An arginine on one of the target's helices stands out at this site, because in the starting complex it meets both an aspartate and a phenylalanine of the binder. The target is a nucleotidyltransferase domain-containing protein from a Bacteroidota bacterium, and the binder is a 116-residue nanobody. All structures here are computed, so read every effect on binding as a prediction.

Target sequence: MVQQSQIDEIVRILAAECRPEKIILFGSHASGHANEDSDLDLAIVKQTDLPRFKRGREIRRALRSGGRRWAFPMDILVFTPDEMADLSGDPYSLVHEILATGKILYESEQPVRLAAQS

Starting nanobody: QVQLQESGGGLVQAGGSLRLSCAASGNISGITEMGWYRQAPGKEREFVAGIIASFTDYADSVKGRFTISRDNAKNTVYLQMNSLKPEDTAVYYCAADDFNEDDLYWGQGTQVTVSS

Predicted complex (target, then binder):
Amino acid sequence: MVQQSQIDEIVRILAAECRPEKIILFGSHASGHANEDSDLDLAIVKQTDLPRFKRGREIRRALRSGGRRWAFPMDILVFTPDEMADLSGDPYSLVHEILATGKILYESEQPVRLAAQS
Amino acid sequence: QVQLQESGGGLVQAGGSLRLSCAASGNISGITEMGWYRQAPGKEREFVAGIIASFTDYADSVKGRFTISRDNAKNTVYLQMNSLKPEDTAVYYCAADDFNEDDLYWGQGTQVTVSS
């Protein structure tokens, strides 16, 4: 069973090293139906130029920094803010489910996409 | 180590269908994402379809024609390819992403040839 202190540590690491706009817990851990075999399901909202299938590497590298190992599986989905907006309009999409039933674990005070000079 | 075994490739006429399978074996406890890539002669390997948990994603060129699915009990992913075009001709590679590894695992590939 994943402990809240482990979730808090994951959030701290990702907020410091990956600068996401949001981190959302979804799936069984968010609904309260998790068991010992449940994955920790995280959706990361972050501006990135990486192709979708390469985005998870950055996140996993941050979580493994300092030789860290995690005793539970994690499913990590990374969306840009624009992708989240586009997919949220489809009521049958996983993104719509994530936004409807997920728990926001972290939200930045300033969107990363506004980091460009004014 | 993770081993990926593709099957289901072959020769098919344009408009036809094929179903590719990829079975994962070995130390698979860390596998989070599985998917399909393809490489035509002289081209770079390109993403075709991927699945993480229940989320699926597709390259624009195959959307609406290809469907990826997973059988968790068999640790197998499938690619149902319908309405095949000669442009779909390529070696199709299964790929798996392990949470604890920096690089993807790759299968040896299966040839799909679509004749006009």

Numbering is sequential along each chain, with no antibody scheme applied. The arginine is target Arg60, and its partners are Asp97 and Phe99 in the binder's CDR3 loop. CDR2 lies against the target's strands, while framework Tyr37 and Phe47 rest on target Phe53. Every substitution is in the binder, and each mutant is made from and compared with the baseline, the best design up to that point.

What does Ser54Gly + Glu101Tyr do?

Result: The mutant ranks about the same, and the baseline stays. In CDR2, Ser54 only grazes target Leu94, and glycine makes no lasting contact. In CDR3, a backbone hydrogen bond from position 101 moves from target Arg64 to Arg60. Neither original side chain seems to contribute much.

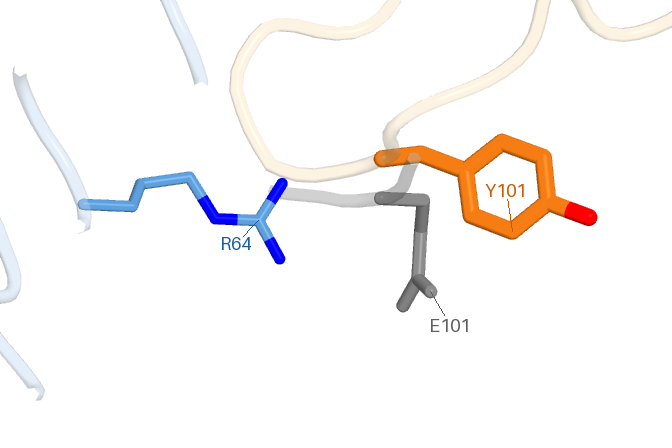
Glu101Tyr near target Arg64, with the old side chain gray, the new one orange and target residues blue, as in all the close-ups. Each close-up shows one of several predicted models, with close polar atoms joined by dashes; a bond that most other predictions lack is treated as absent in the text.

How does Ile52Glu + Asp57Phe fare in CDR2?

Result: This is a poorer predicted binder and is dropped. Ile52 had packed against target Asp75 and Leu77, and Asp57 had formed a salt bridge with target Arg52. The mutant cannot be placed reliably, so its contacts are unknown. A new carboxylate beside Asp75 and the removal of an ion pair are both plausible costs.

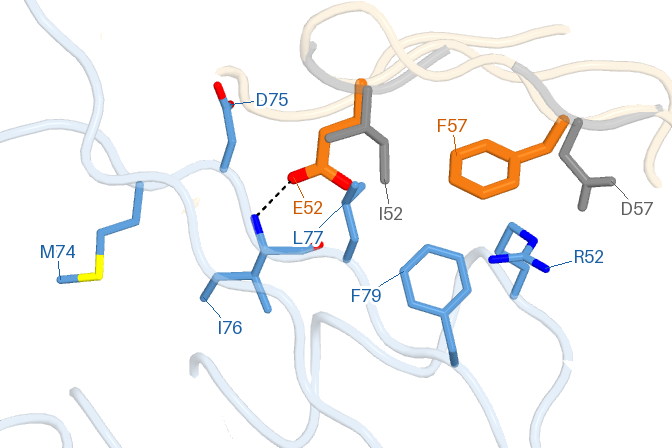
Ile52Glu + Asp57Phe with target Arg52, Asp75, Leu77 and their neighbours.

What happens with Gly30Phe + Asp97Glu?

Result: The modelled interface improves, and this pair becomes the baseline. Gly30 in CDR1 had no stable partner, whereas phenylalanine lies against the target loop of Ala71, Phe72 and Pro73. The longer acid at binder position 97 keeps the salt bridge to target Arg60, packs against it and also reaches target Arg57. Either the added nonpolar contact or the longer reach could explain the gain.

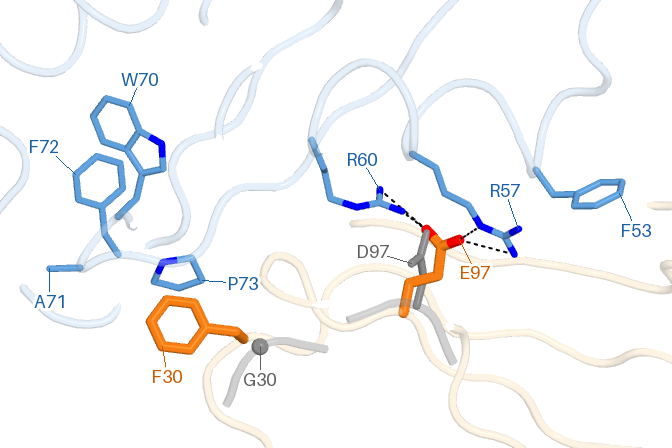
Gly30Phe + Asp97Glu with target Arg57, Arg60, Ala71, Phe72 and Pro73.

What is the effect of Ser54Arg + Asp102Glu?

Result: The calculation favors this mutant, so both substitutions are carried forward. Where serine barely reached target Leu94, Arg54 forms a salt bridge with target Glu97. In CDR3, Glu102 pairs with target Arg61 and Arg64, just as aspartate did. The new ion pair is the more visible explanation, though the two changes arrive together.

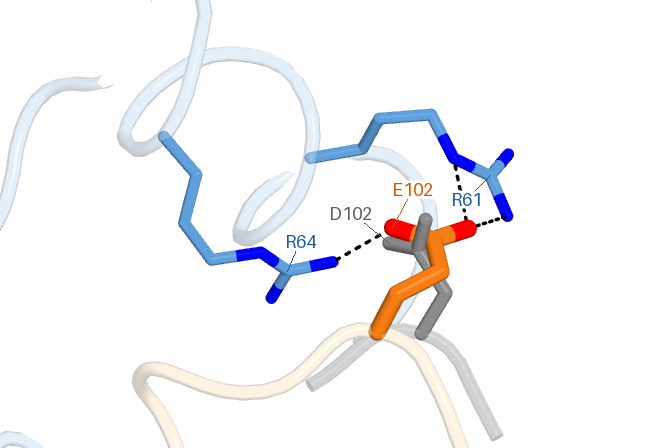
Asp102Glu with target Arg61 and Arg64.

Does Ile52Val change anything?

Result: The ranking is essentially unchanged, and Ile52 stays. Valine packs against target Asp75 and Leu77 as isoleucine does. Both are nonpolar and branched at the beta carbon, and the extra carbon of isoleucine appears to matter little.

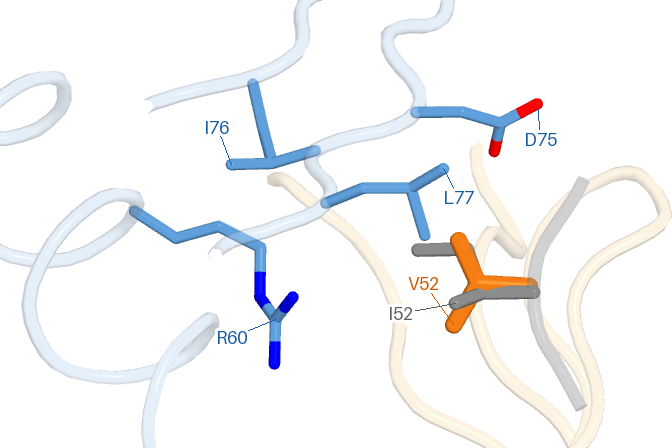
Ile52Val with target Arg60, Asp75, Ile76 and Leu77.

Where does Asn100Asp + Glu101Tyr in CDR3 lead?

Result: It ranks worse and is set aside. Asn100 hydrogen-bonded to the backbone of target Trp70, while aspartate instead packs on target Arg64 and pairs with Arg69. Tyr101 loses the faint contact glutamate had with those arginines. Farther away, binder Thr32 in CDR1 loses its hydrogen bonds to target Asp75 and the Met74 backbone, and CDR2 gains contact with target Phe53. The new salt bridge may not repay this rearrangement.

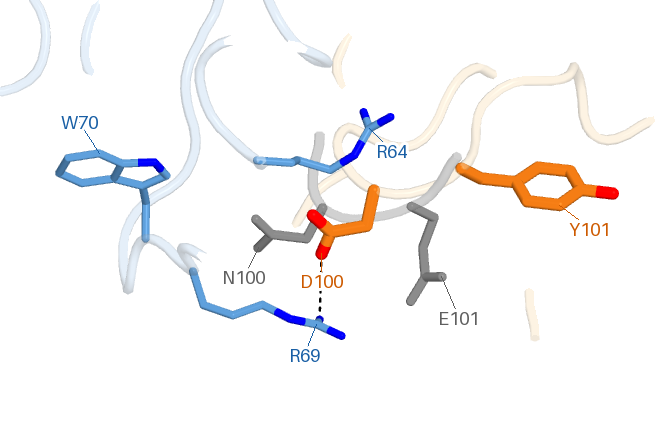
Asn100Asp + Glu101Tyr with target Arg64, Arg69 and Trp70.

How does the interface respond to Arg54Tyr + Phe99Leu?

Result: The modelled interface deteriorates, so the baseline holds. Tyr54 packs on target Leu94 but offers target Glu97 a hydrogen bond in place of a salt bridge. Phe99 sat among target Arg60, Leu63, Met74 and Ile76. The smaller leucine touches Trp70 but no longer reaches Leu63 or Ile76. Binder Thr32 also loses its hydrogen bonds, and binder Phe30 leaves target Pro73. Both the lost charge and the less completely filled pocket could contribute.

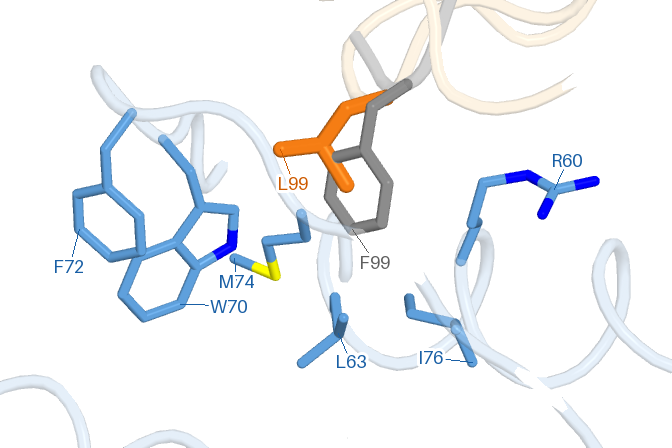
Phe99Leu with target Arg60, Leu63, Trp70, Met74 and Ile76.

What comes of Thr32Leu + Ile52Tyr?

Result: The mutant is a far poorer predicted binder and is discarded, with no dependable model of how it sits. Leucine lacks the hydroxyl that suits Thr32 to hydrogen bonding at target Met74 and Asp75. Tyrosine is much bulkier than the isoleucine lying on target Asp75 and Leu77. Either could disturb the fit along this strand.

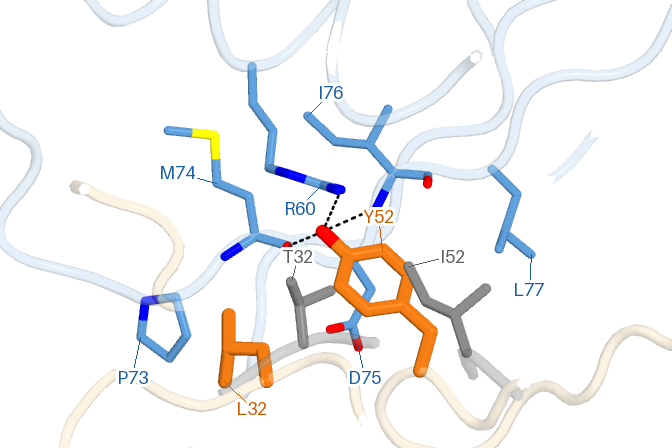
Thr32Leu + Ile52Tyr with target Arg60 and the stretch from Pro73 to Leu77.

How does Ala53Ile + Phe55Arg in CDR2 compare?

Result: It is strongly disfavored by the calculation and is not kept. Ile53 extends alanine's contact with target Asp75 to Phe26 and Leu77. Arg55 still packs on target Arg52 and Phe79, but gives up phenylalanine's contact with Leu77 and brings a positive charge close to Arg52. That repulsion is a likely cost. Binder Thr32 also loses its bond to the target Met74 backbone.

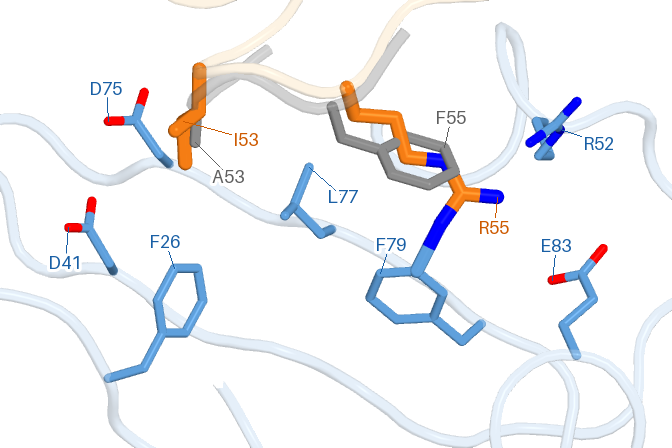
Ala53Ile + Phe55Arg with target Phe26, Arg52, Asp75, Leu77 and Phe79.

What does Phe30Trp + Phe99Leu bring?

Result: The pair ranks worse, and both phenylalanines remain. Trp30 covers the same target residues, Ala71 to Pro73, so its larger ring finds no new partner. Leu99 again trades target Leu63 and Ile76 for Trp70, and binder Thr32 again loses its hydrogen bonds. The repeated pattern points toward Leu99, although it is never tested alone.

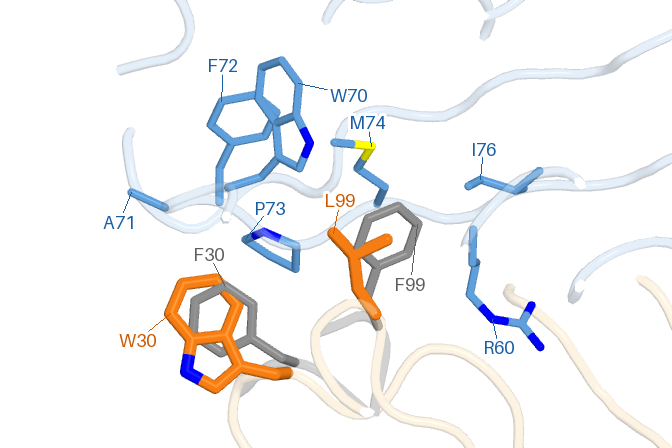
Phe30Trp + Phe99Leu with target Arg60, Ile76 and the stretch from Trp70 to Met74.

What follows from Arg54Leu + Asp57Asn?

Result: The modelled interface deteriorates sharply, and the mutant is dropped. Both substitutions remove a salt bridge. Leu54 has no steady partner in place of target Glu97, and Asn57 only brushes target Arg52. Binder Phe55 moves from Arg52 to target Phe26, and binder Thr32 loses its hydrogen bonds, suggesting that the disturbance spreads beyond the altered residues.

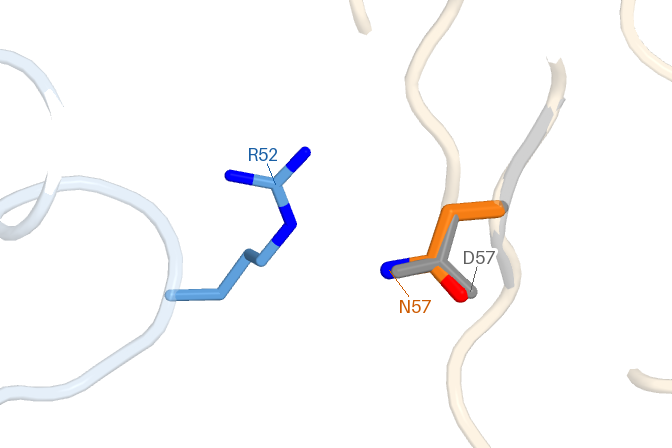
Asp57Asn near target Arg52, with the old binder laid onto the new pose.

What does Asp57Ala do on its own?

Result: The calculation disfavors it, so Asp57 stays. Aspartate both packed against target Arg52 and paired with its charge, whereas alanine hardly reaches it. This single substitution shows that the aspartate contributes in the model, probably through its polar end.

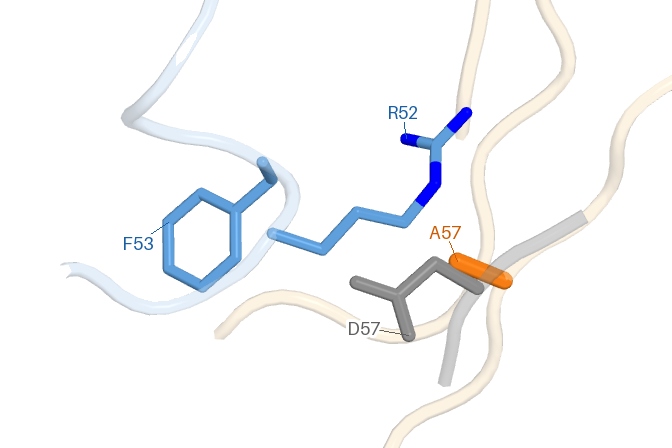
Asp57Ala with target Arg52 and Phe53.

And Arg54Leu on its own?

Result: A poorer predicted binder emerges, and Arg54 is retained. Leucine gives up the salt bridge to target Glu97 for only a glancing contact with target Leu94, which supports a role for the positive charge. The decline is smaller than with Arg54Leu + Asp57Asn, so Asn57 adds a cost in that pair.

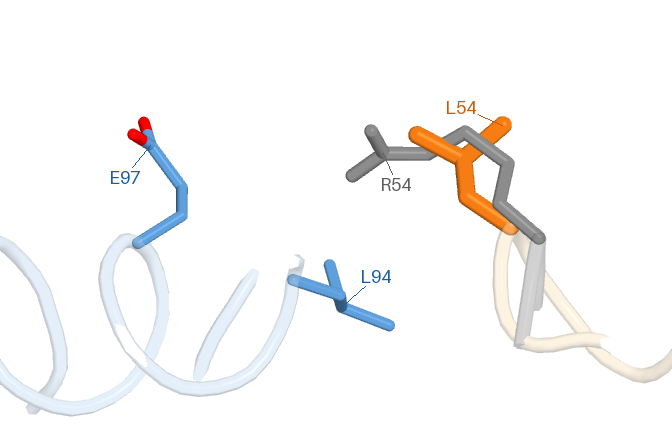
Arg54Leu with target Leu94 and Glu97.

How does Ala53Ile + Phe55Leu fare?

Result: This is a better predicted binder and becomes the baseline. Ile53 adds target Phe26 to alanine's contact with Asp75, while Leu55 packs on target Arg52 and Phe79, without phenylalanine's contact to Leu77. Binder Thr56 gains a backbone hydrogen bond to Arg52 and binder Glu101 pairs with target Arg69, though binder Thr32 loses its bond to Met74. The mutant differs from Ala53Ile + Phe55Arg only at position 55, so leucine is much preferred to arginine there, plausibly because it is uncharged beside Arg52.

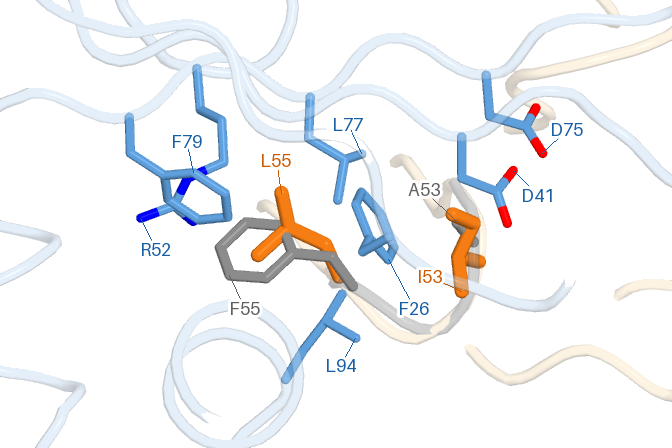
Ala53Ile + Phe55Leu with target Phe26, Arg52, Asp75, Leu77 and Phe79.

What happens when the binder's CDR3 receives Glu97Gln?

Result: It ranks better, and glutamine joins the baseline. The salt bridge to target Arg60 becomes a hydrogen bond with packing. Binder Thr32 regains its bond to the target Met74 backbone, and binder Glu102 now also pairs with target Arg57, while binder Glu101 lets go of target Arg69. A neutral amide may let the neighbouring contacts settle more favorably, so even an arginine-rich surface need not be met with an acid at every position.

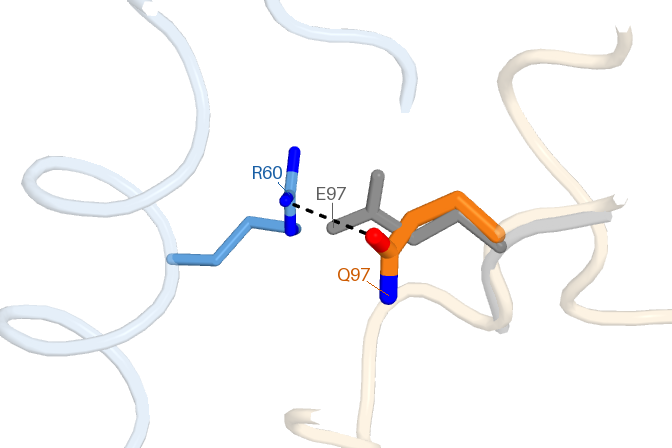
Binder Glu97Gln with target Arg60.

What is the outcome of Phe30Leu + Asp57Gln?

Result: The calculation disfavors this pair, leaving the baseline as it is. Leu30 keeps target Phe72 and Pro73 but loses Ala71. In this baseline, Asp57 hydrogen-bonds to the backbone of target Phe53. Glutamine keeps that bond, adds one to the target Arg52 backbone and packs on both residues. These gains do not explain the decline, which may come from the smaller side chain at 30 or the missing charge at 57.

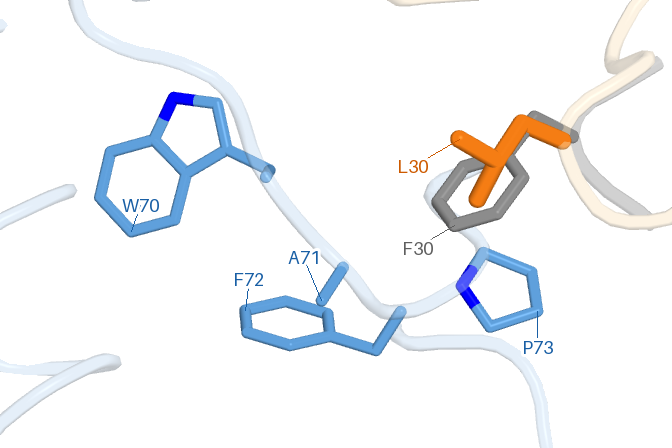
Phe30Leu with target Trp70, Ala71, Phe72 and Pro73.

How does Ile52Lys + Phe99Trp turn out?

Result: The mutant ranks far worse and is not adopted. Lys52 still touches target Leu77 and hydrogen-bonds to the Ile76 backbone, but leaves Asp75. Trp99 loses phenylalanine's packing on target Ile76 and its backbone hydrogen bond to Arg64. Binder Phe30 comes away from target Ala71 and Phe72, and binder Thr32 from Met74, although binder Asp57 regains its salt bridge. The longer side chains may keep the loops from seating closely.

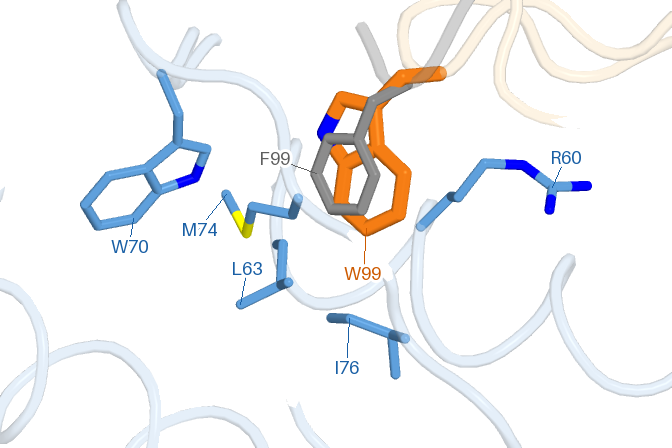
Phe99Trp with target Arg60, Leu63, Trp70, Met74 and Ile76.

What does Glu33Gly + Ile53Leu do?

Result: The modelled interface deteriorates greatly, so neither substitution is kept. The local contacts say little about why: Glu33 in CDR1 only skimmed target Phe53, and Leu53 packs on target Phe26 and Asp75 as isoleucine does. However, binder Thr32 loses its hydrogen bonds and binder Ile52 leaves Asp75. A flexible glycine next to Thr32, or the different branching of leucine, could shift the loops.

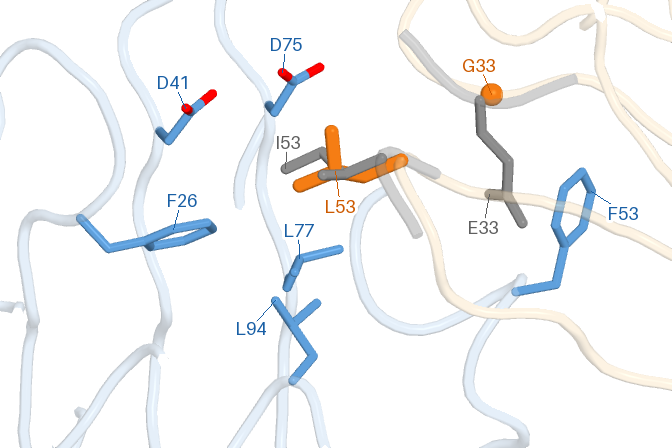
Glu33Gly + Ile53Leu with target Phe26, Phe53, Asp75 and Leu77.

What is the effect of Ile53Pro?

Result: Proline makes a far poorer predicted binder, and Ile53 stays. It touches target Asp75 but no longer Phe26. The hydrogen bonds of binder Thr32 disappear, as does the bond from binder Thr56 to target Arg52. Proline restricts the backbone and has no amide hydrogen, so it probably reshapes CDR2 as well as reducing the packing.

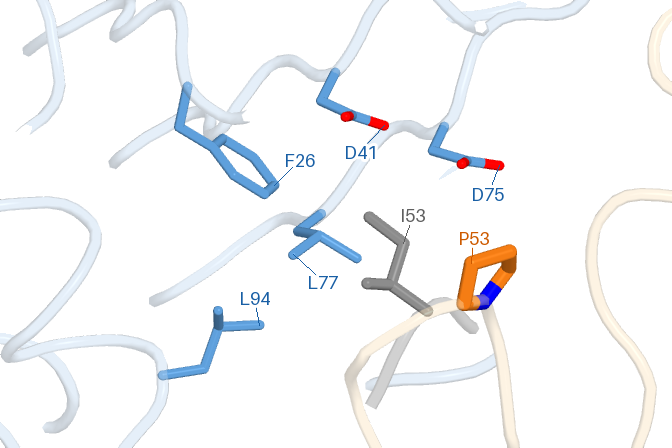
Ile53Pro with target Phe26, Asp41, Asp75, Leu77 and Leu94.

The best design overall is the baseline reached with Glu97Gln. Relative to the start, it carries Gly30Phe + Ala53Ile + Ser54Arg + Phe55Leu + Asp97Gln + Asp102Glu. It ranks far better than the starting nanobody, and its interface is predicted with confidence.

Final nanobody: QVQLQESGGGLVQAGGSLRLSCAASGNISFITEMGWYRQAPGKEREFVAGIIIRLTDYADSVKGRFTISRDNAKNTVYLQMNSLKPEDTAVYYCAAQDFNEEDLYWGQGTQVTVSS

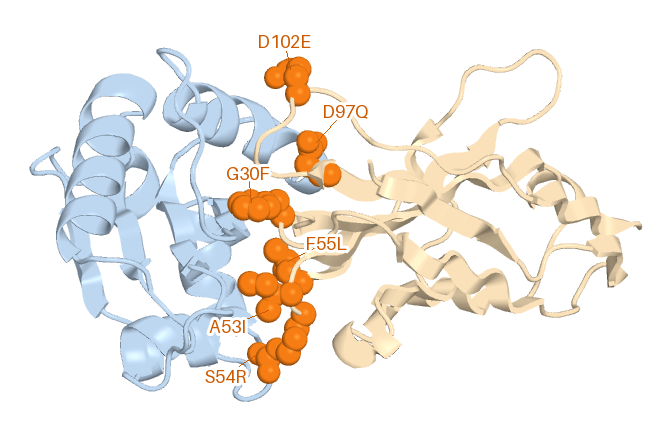
The whole final complex, with the target pale blue, the binder pale orange and side chains that differ from the start shown as orange spheres.

For this target, the predictions favor close nonpolar packing along the strands and the adjoining loop. Binder Phe30 covers target Ala71 to Pro73, and binder Phe99 fits among target Arg60, Leu63, Met74 and Ile76. Mutants with leucine or tryptophan at either position rank worse, though always alongside another change. In CDR2, the favored residues are aliphatic: isoleucine or valine at 52 against target Asp75 and Leu77, isoleucine at 53 against Phe26, and leucine at 55 against Arg52 and Phe79.

Around that core, the predictions favor polar groups matched to their partners. These are binder Arg54 opposite target Glu97, an acid at 102 facing target Arg57, Arg61 and Arg64, and aspartate at 57 near target Arg52 and Phe53. Beside target Arg60, neutral glutamine is preferred to glutamate at binder position 97. Binder Thr32 and Asn100 supply hydrogen bonds to the target backbone, and many poorer mutants lose those of Thr32.

The calculation argues against a positive charge at binder position 55, proline at 53, and stripping Arg54 or Asp57 of their charged side chains. Charged or bulky residues at 52 appear only in disfavored pairs and are also best avoided.